Target, a DUF1828 domain-containing protein: MAAKIFLGYDNLKTKLVDWLAANTQVIQFDDETIEIMTPVKDALKDDIYCFVTKKTKGYQVSDDGRCLFKLDPSASNSELFEEAAEVVANAKFKINIDNWIISTLTDEKNLMETIMRLAYIQAAISYLV

Starting antibody Fv, numbered sequentially along each chain: VH: QVQLVQSGAEVKKPGSSVKVSCKASGYTFIVFFVHWVRQAPGQGLEWIGYIDLYSGDTEYNQKFKDKATITADESTNTAYMELSSLRSEDTAVYYCARLRGEIQYWGQGTLVTVSS VL: DIQMTQSPSTLSASVGDRVTITCSASSSVSYVHWYQQKPGKAPKLLIYTTSNLASGVPARFSGSGSGTEFTLTISSLQPDDFATYYCHQNKRFRATFGQGTKVEVK

Predicted starting complex, target first:
């Protein structure tokens, strides 16, 4: 009975949800933008952030340019940029090469999944160094 | 390789409007700010504004805020600039461009002539 | 708005002359770009980020400066260099161009 049910696994979903809630922060950034500290850490064990901005046709989910800036702040390593761009392209996100923002547009239905996908993209890129 | 290709020259009457297009070709996952710059005959370069080609976010030179409307169609990677209430002073070559970094993209220019 | 003022507005020079064009910003900028333009053509990038030569630009062109004062130098003017030159800043992606410097035959 107790030995058969490891860690009370019939409660494991609730424990996981509670952990995610405790390790996620949502902050109003401005009138149209929410900042999310996700429960995902990067390769340096730093918190990964996503930004959600209300648009005319749904939402933009972005990293505010933080991922590529952290990866190569002087923009001097073109090979590293190409590796990061491949991760972004395969995930069907966009890179703005002027402000280094990684982003995609989504609707409300897909918003939560899209936030987490961007967190995973940033984590994956952080492991390229 | 990214290229910016603009729509053709326009001749317009005072008081009318014109819409110039600027199509970006290249990788679909790469986006950037498309700037609009004008040059009246014998004059220097004037910045009008920019648009983020994907998000649609814009910024304008205050001088052109009531003259120009910049839009984008992200599905076709095309920026547009509409000029309203045209006057003879609006006669110029209009360029779209990416103006940042070592590798810049310039459209070929679109001559807009406003005459009676 | 950061205004860019070029000096001189017009410059008469001979082949072989050393030509210096200055660009002054109304407040501090991190860098400028320099362009060459010939009649009927789009501007051509010469110098990016203050001092770096763009691809295919001859070594007689150089750029320097910081803060509010920037300089384009042509060490020995050639016939192909008679053109109009512009400086440009884009702090916070808001672009401003100098009024231009026309370099013409003396």

All structures and outcomes below were predicted by computation, and none was measured experimentally.

## Round 1: heavy-chain Y54A and R98Q

The starting design served as the first reference. Its heavy-chain Y54 lay against target K94, T104 and L105 and hydrogen-bonded to the L105 backbone. Heavy-chain R98 contacted target I97 and D98, with a hydrogen bond to the I97 backbone and a salt bridge to D98.

In our computational screen, Y54A with R98Q was predicted to weaken binding greatly. The variant could not be placed reliably on the target. Losing the salt bridge may have contributed, but the two mutations were not separated.

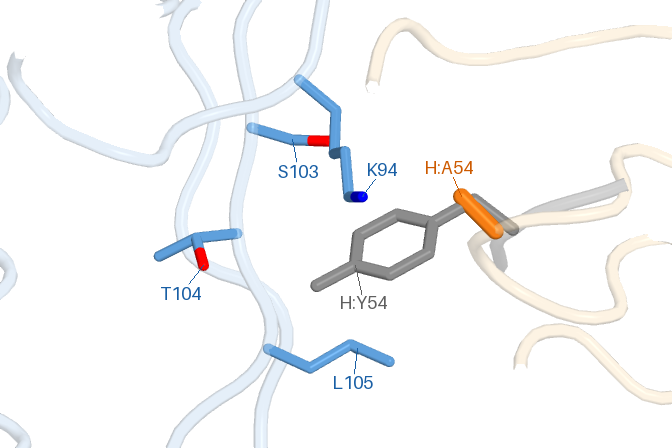
Heavy-chain Y54A overlaid on the reference pose near target K94, S103, T104 and L105, with the old side chain gray, the new one orange and target residues blue. In every panel, a dashed line is a polar contact in that particular model; the discussion ignores those that don't recur across predictions.

## Round 2: heavy-chain Y54G

Y54G alone removed the heavy-chain ring that rested on target K94, T104 and L105. The variant was a better predicted binder than the reference and replaced it.

The glycine only grazed target Q60, S103 and L105. Elsewhere, heavy-chain F33 gained contact with target N96, and heavy-chain framework residue E74 formed a salt bridge and a backbone hydrogen bond with target K94. Heavy-chain T28 lost its hydrogen bond to that lysine, and light-chain F93 lost contact with target N99. Removing the bulky ring probably let neighboring residues settle more favorably against the target's strand.

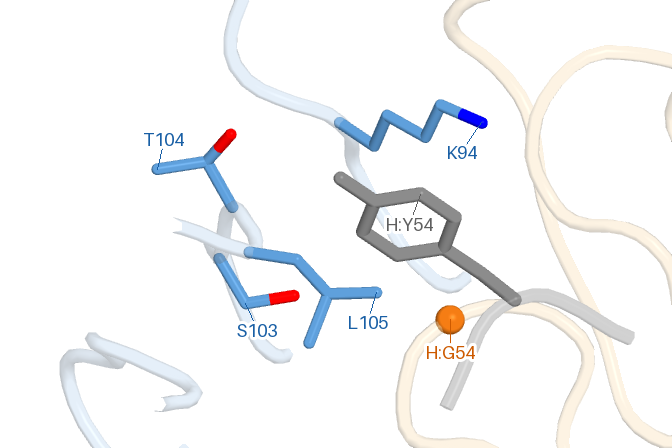
Heavy-chain Y54G beside target K94, S103, T104 and L105.

## Round 3: heavy-chain I30K

I30K put a positive charge where the heavy-chain isoleucine had leaned on target I97. Its predicted effect on binding was strongly unfavorable, and the reference was kept.

The lysine still touched target I97 and added a salt bridge to target E82, but the pose shifted and heavy-chain F33 stopped packing against target D98. The new charge pair apparently could not compensate for disturbing the fit of a branched, hydrophobic side chain.

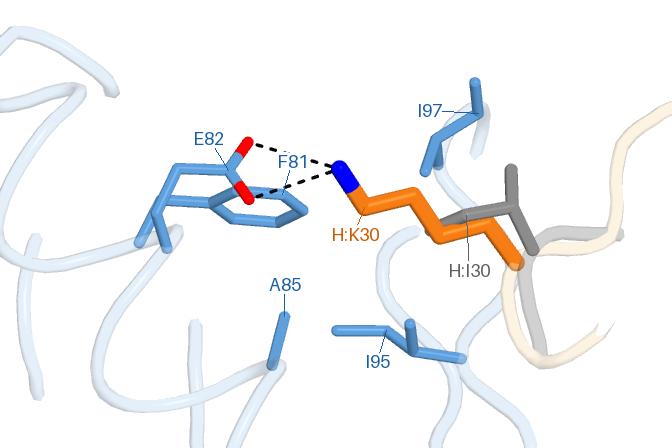
Heavy-chain I30K with target F81, E82, A85, I95 and I97.

## Round 4: heavy-chain R98I and R100W

Two heavy-chain arginines became hydrophobic residues. R98 had touched target I97 and paired with target D98, while R100 had rested against that aspartate and hydrogen-bonded to its backbone.

With R98I and R100W, predicted binding went down sharply, and neither was kept. No dependable pose emerged. Removing both positive charges around an acidic target residue was a plausible cause, though each mutation's share was unknown.

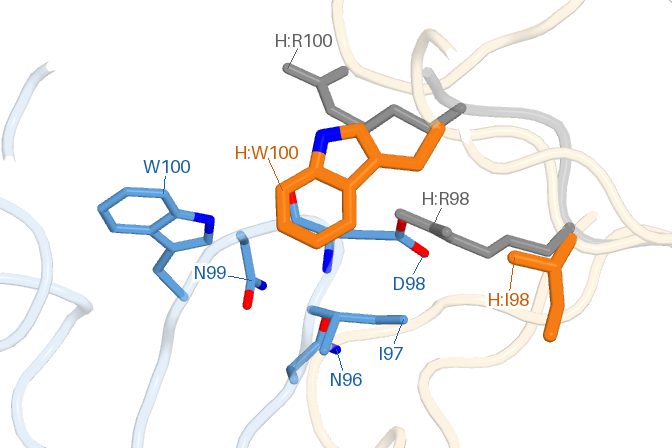
Heavy-chain R98I and R100W overlaid on the reference pose, with target N96 through W100.

## Round 5: heavy-chain F33Q

Heavy-chain F33 lay against target N96 and D98 and made a backbone hydrogen bond to the latter. In our screen, F33Q was predicted to weaken binding severely, so it was dropped.

The modelled complex was too uncertain to assign contacts. A flexible, polar glutamine probably could not replace the broad, rigid surface of the ring.

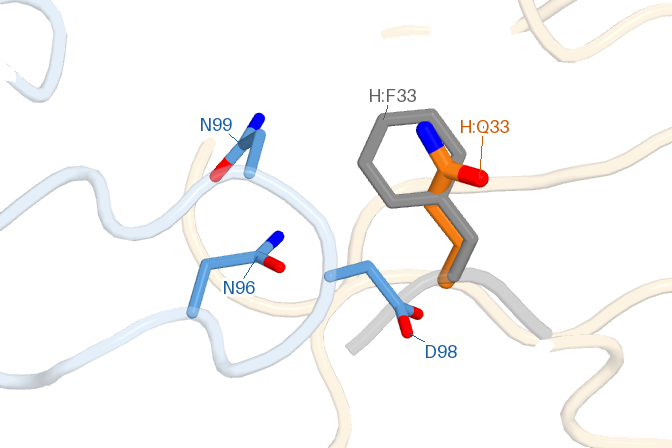
Heavy-chain F33Q overlaid on the reference pose near target N96, D98 and N99.

## Round 6: heavy-chain F29Y and F32P

Heavy-chain F29 touched A85 and A89 on a target helix and shared a backbone hydrogen bond with target I95. Heavy-chain F32 contacted target I97. The variant carrying F29Y and F32P was a far worse predicted binder than the reference and was set aside.

It had no well-defined placement. Proline restricts the backbone and lacks an amide hydrogen, so it may have distorted a loop that paired with the target through its backbone. This round alone could not exclude the tyrosine as a cause.

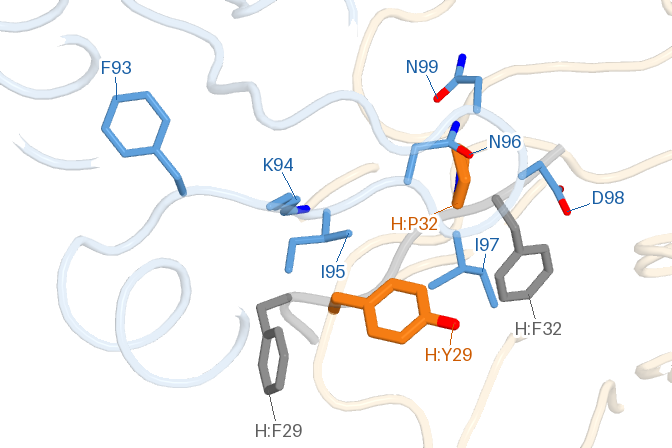
Heavy-chain F29Y and F32P overlaid on the reference pose along target F93 through N99.

## Round 7: heavy-chain R98Q and Y105S

R98Q neutralized the heavy-chain arginine that engaged target I97 and D98, while Y105S shortened a heavy-chain residue that only brushed target I97. Their computed effect on binding was strongly unfavorable, and the reference stood.

New contacts could not be established. Sharing R98Q with round 1 pointed toward the lost salt bridge, although both rounds included a second mutation.

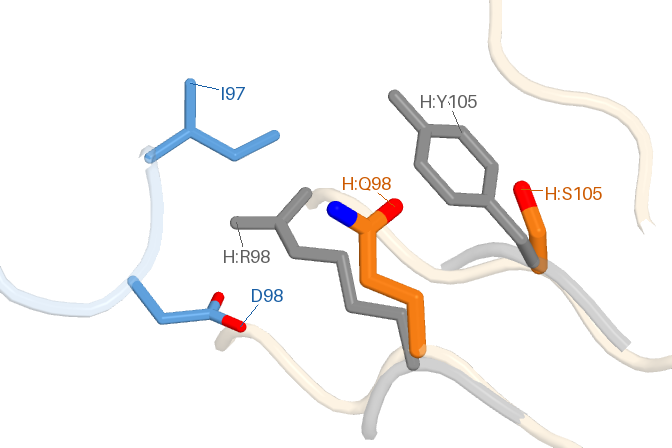
Heavy-chain R98Q and Y105S overlaid on the reference pose beside target I97 and D98.

## Round 8: heavy-chain V31Y and Y105F

Heavy-chain V31 sat against target K94 and N96, its backbone hydrogen-bonded to those of target I95 and I97. Heavy-chain Y105 made only glancing contact with target I97. With V31Y and Y105F, predicted binding fell steeply, and both were discarded.

Heavy-chain Y31 kept the backbone bonds and the contact with target K94 but lost target N96, and heavy-chain F105 had no stable contact. Heavy-chain E74 lost its backbone hydrogen bond to target K94, while heavy-chain F33 and light-chain F93 both gained contact with target N99. Tyrosine may have been too bulky for the valine's site, but its effect was not isolated.

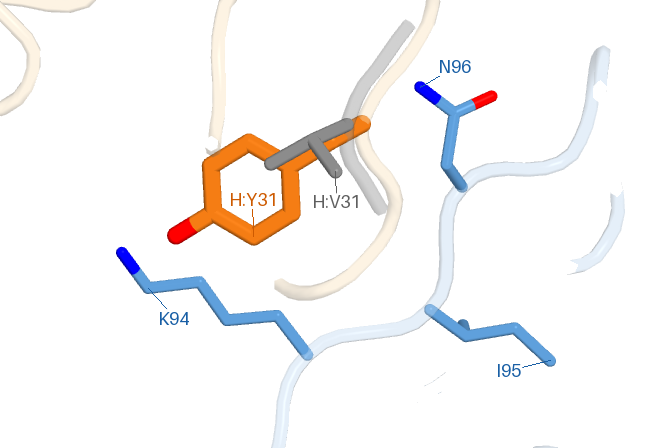
Heavy-chain V31Y with target K94, I95 and N96.

## Round 9: heavy-chain R98Y

R98Y changed only the heavy-chain arginine that lay against target I97 and formed a salt bridge with target D98. Our screen predicted that it would weaken binding greatly, and arginine was retained.

No trustworthy pose was obtained. Glutamine, isoleucine and tyrosine had now all appeared here in much poorer designs, suggesting a need for a long, positively charged side chain that could reach the aspartate.

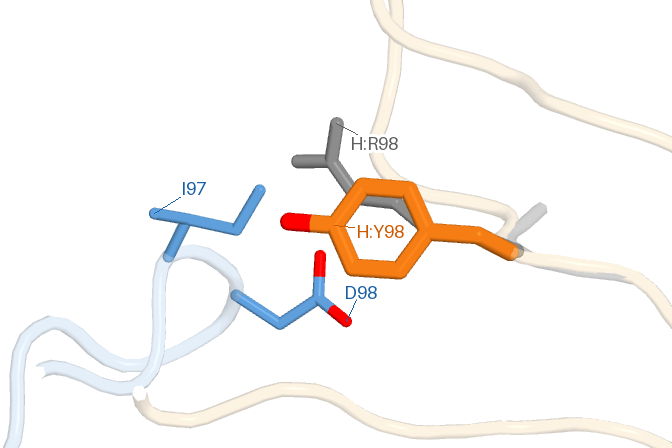
Heavy-chain R98Y overlaid on the reference pose near target I97 and D98.

## Round 10: heavy-chain F33K and light-chain F93I

These mutations removed two rings that contacted target D98, with heavy-chain F33 also touching target N96. The variant was a far worse predicted binder than the reference and was not carried forward.

Its position on the target was unresolved. Offering a lysine near the aspartate apparently did not make up for the lost aromatic packing, though either mutation could have contributed.

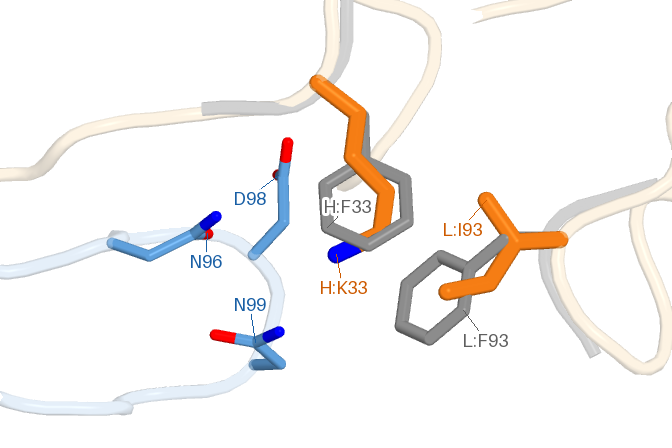
Heavy-chain F33K and light-chain F93I overlaid on the reference pose, with target N96, D98 and N99.

## Round 11: heavy-chain F29Y and light-chain Y31D

F29Y added a hydroxyl to the heavy-chain ring beside target A85 and A89, and Y31D replaced a light-chain residue with no persistent target contact. Their predicted effect on binding was favorable, and both joined heavy-chain Y54G in the reference.

Heavy-chain Y29 kept the contact with target A89 and the backbone bond to target I95 but lost target A85. Light-chain D31 made no stable contact. The contacts did not explain the gain, and neither mutation could be credited alone. Tolerance of this tyrosine did make proline the likelier problem in round 6.

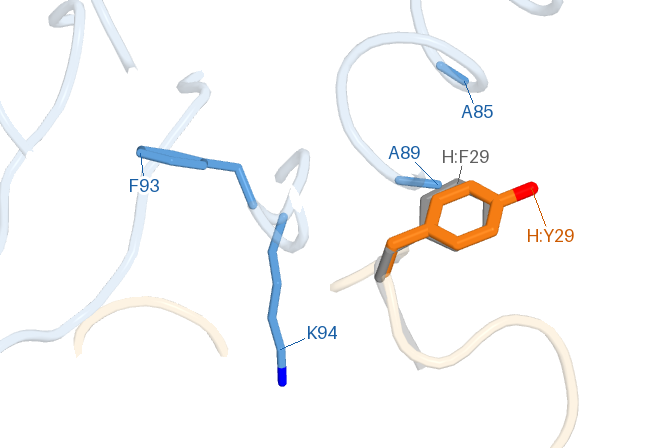
Heavy-chain F29Y with target A85, A89, F93 and K94.

## Round 12: heavy-chain F33N

F33N put a small amide in place of the heavy-chain ring covering target N96 and D98. Predicted binding went down, and the reference was unchanged.

The asparagine hydrogen-bonded to target N96 and preserved the backbone bond to target D98, but packed against neither. Heavy-chain Y29 regained target A85. The added hydrogen bond seemed to be worth less than the ring's surface.

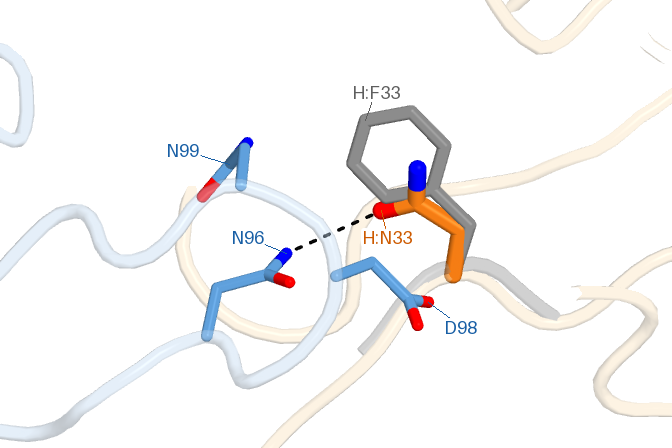
Heavy-chain F33N beside target N96, D98 and N99.

## Round 13: heavy-chain F33N and S55T

F33N again removed the heavy-chain ring from target N96 and D98, now with S55T at a heavy-chain serine that skimmed target K55 and Q60. In our screen, the pair was predicted to weaken binding and was not kept.

Heavy-chain N33 made the same hydrogen bonds as before and also packed against target D98. Heavy-chain T55 contacted target Q60 and made a backbone hydrogen bond to target K55. Target N99 gained a hydrogen bond with heavy-chain D52 and contact with light-chain F93, and heavy-chain Y29 reached target A85. However, heavy-chain F32 lost target I97, and heavy-chain E74 lost its salt bridge to target K94. These losses and the missing ring probably outweighed the additions.

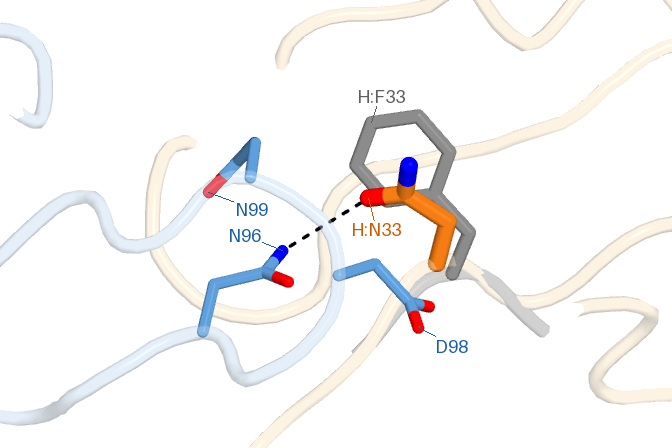
Heavy-chain F33N in the double mutant, with target N96, D98 and N99.

## Round 14: light-chain F93W

F93W enlarged the light-chain ring that rested on target D98. The variant was predicted to be about as good a binder as the reference, which stayed in place.

Tryptophan made the same contact, while the salt bridge between heavy-chain E74 and target K94 disappeared. The site appeared to accept a larger aromatic residue without benefiting from it.

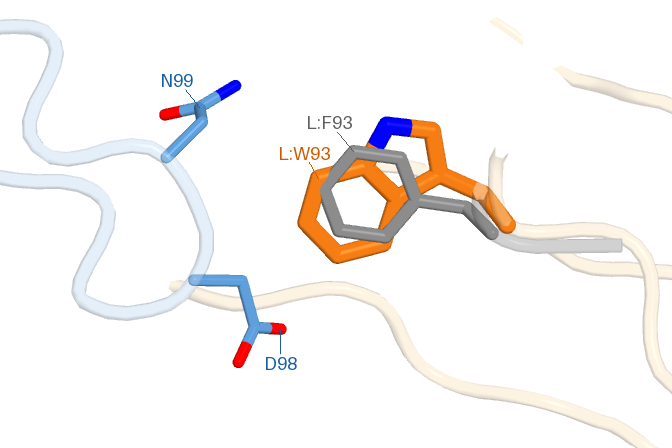
Light-chain F93W near target D98 and N99.

## Round 15: heavy-chain G54Y and D57L

G54Y restored the original heavy-chain tyrosine where glycine lightly touched target Q60, S103 and L105. D57L removed the heavy-chain carboxylate paired with target K55. The computed effect on binding was strongly unfavorable, and both were dropped.

The tyrosine again lay against target K94, T104 and L105, hydrogen-bonding to T104 and the L105 backbone, while the leucine found no lasting partner. Heavy-chain T28 regained its bond to target K94, but heavy-chain E74 lost its packing and backbone bond there, and heavy-chain F33 lost target N96. This largely reversed the rearrangement of round 2, and the missing salt bridge probably added to the cost.

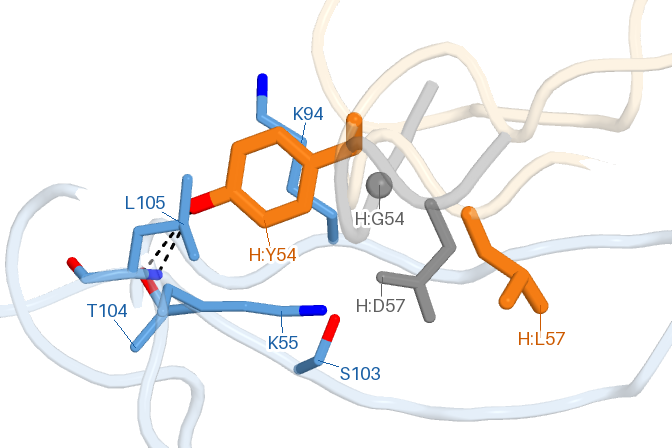
Heavy-chain G54Y and D57L with target K55, K94, S103, T104 and L105.

## Round 16: heavy-chain V34I

V34I added one carbon to a heavy-chain residue with no regular target contact. Predicted binding dropped sharply, and valine was retained.

The variant gave no reliable pose, so contacts offered no explanation. This position usually faces into the antibody core, where extra bulk might have displaced the adjacent binding loop.

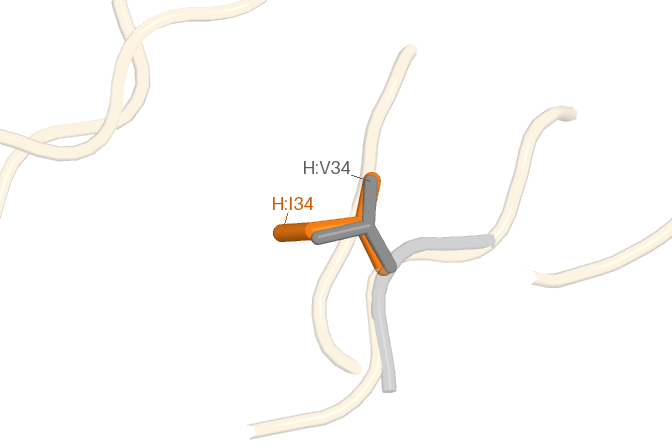
Heavy-chain V34I overlaid on the reference pose, with no target residue close enough to draw.

## Round 17: heavy-chain T28D and light-chain N90D

Aspartate replaced heavy-chain T28, which just brushed target K94, and light-chain N90, which had no consistent target contact. In our computational screen, the pair was predicted to strengthen binding, and the variant became the reference.

Neither aspartate gained a contact, and heavy-chain R100 stopped packing against target D98. Longer-range attraction between heavy-chain D28 and target K94 was possible, but the contacts did not account for the gain, and neither mutation was tested alone.

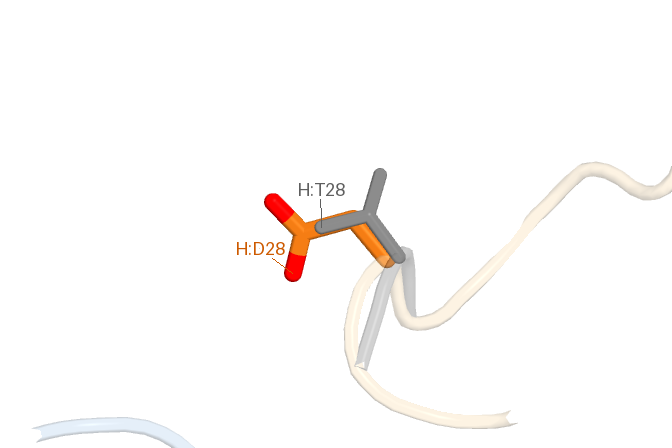
Heavy-chain T28D, with no target residue near enough to be shown.

## Final design and interface preferences

The best design came from round 17 and carried heavy-chain T28D, F29Y and Y54G with light-chain Y31D and N90D. It was predicted to bind far better than the start, with a confidently modelled interface.

Final sequence: VH: QVQLVQSGAEVKKPGSSVKVSCKASGYDYIVFFVHWVRQAPGQGLEWIGYIDLGSGDTEYNQKFKDKATITADESTNTAYMELSSLRSEDTAVYYCARLRGEIQYWGQGTLVTVSS VL: DIQMTQSPSTLSASVGDRVTITCSASSSVSDVHWYQQKPGKAPKLLIYTTSNLASGVPARFSGSGSGTEFTLTISSLQPDDFATYYCHQDKRFRATFGQGTKVEVK

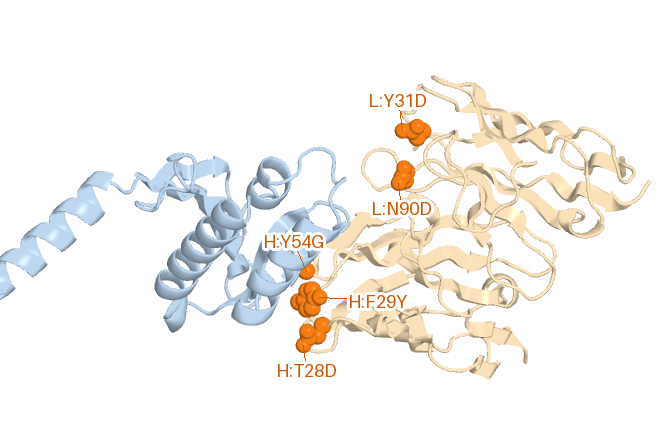
The whole final complex, with the target pale blue, the binder pale orange and side chains that differ from the start as orange spheres.

The predictions favored a binder built around target K94 through D98. Heavy-chain Y29 and V31 paired with the backbone of this stretch, with the ring at position 29 also reaching target A89. Hydrophobic heavy-chain I30 and F32 covered target I97, and compact heavy-chain V31 fitted against target K94 and N96. Around target D98, the preference was for arginine at heavy-chain 98 and phenylalanine at heavy-chain 33, with either phenylalanine or tryptophan at light-chain 93.

At the edge, the models preferred glycine to tyrosine at heavy-chain 54. Polar heavy-chain residues completed the interface: D52 met target N96, S55 and D57 met target K55, and E74 and N77 met target K94. The added aspartates were favored only as parts of paired mutations, for unclear reasons.

The predictions argued against replacing heavy-chain R98, putting polar residues at heavy-chain 33, introducing lysine at heavy-chain 30 or enlarging heavy-chain V34. Paired mutations also cast doubt on heavy-chain V31Y, F32P and D57L. A new hydrogen bond or salt bridge did not improve predicted binding when it came at the expense of the central packing.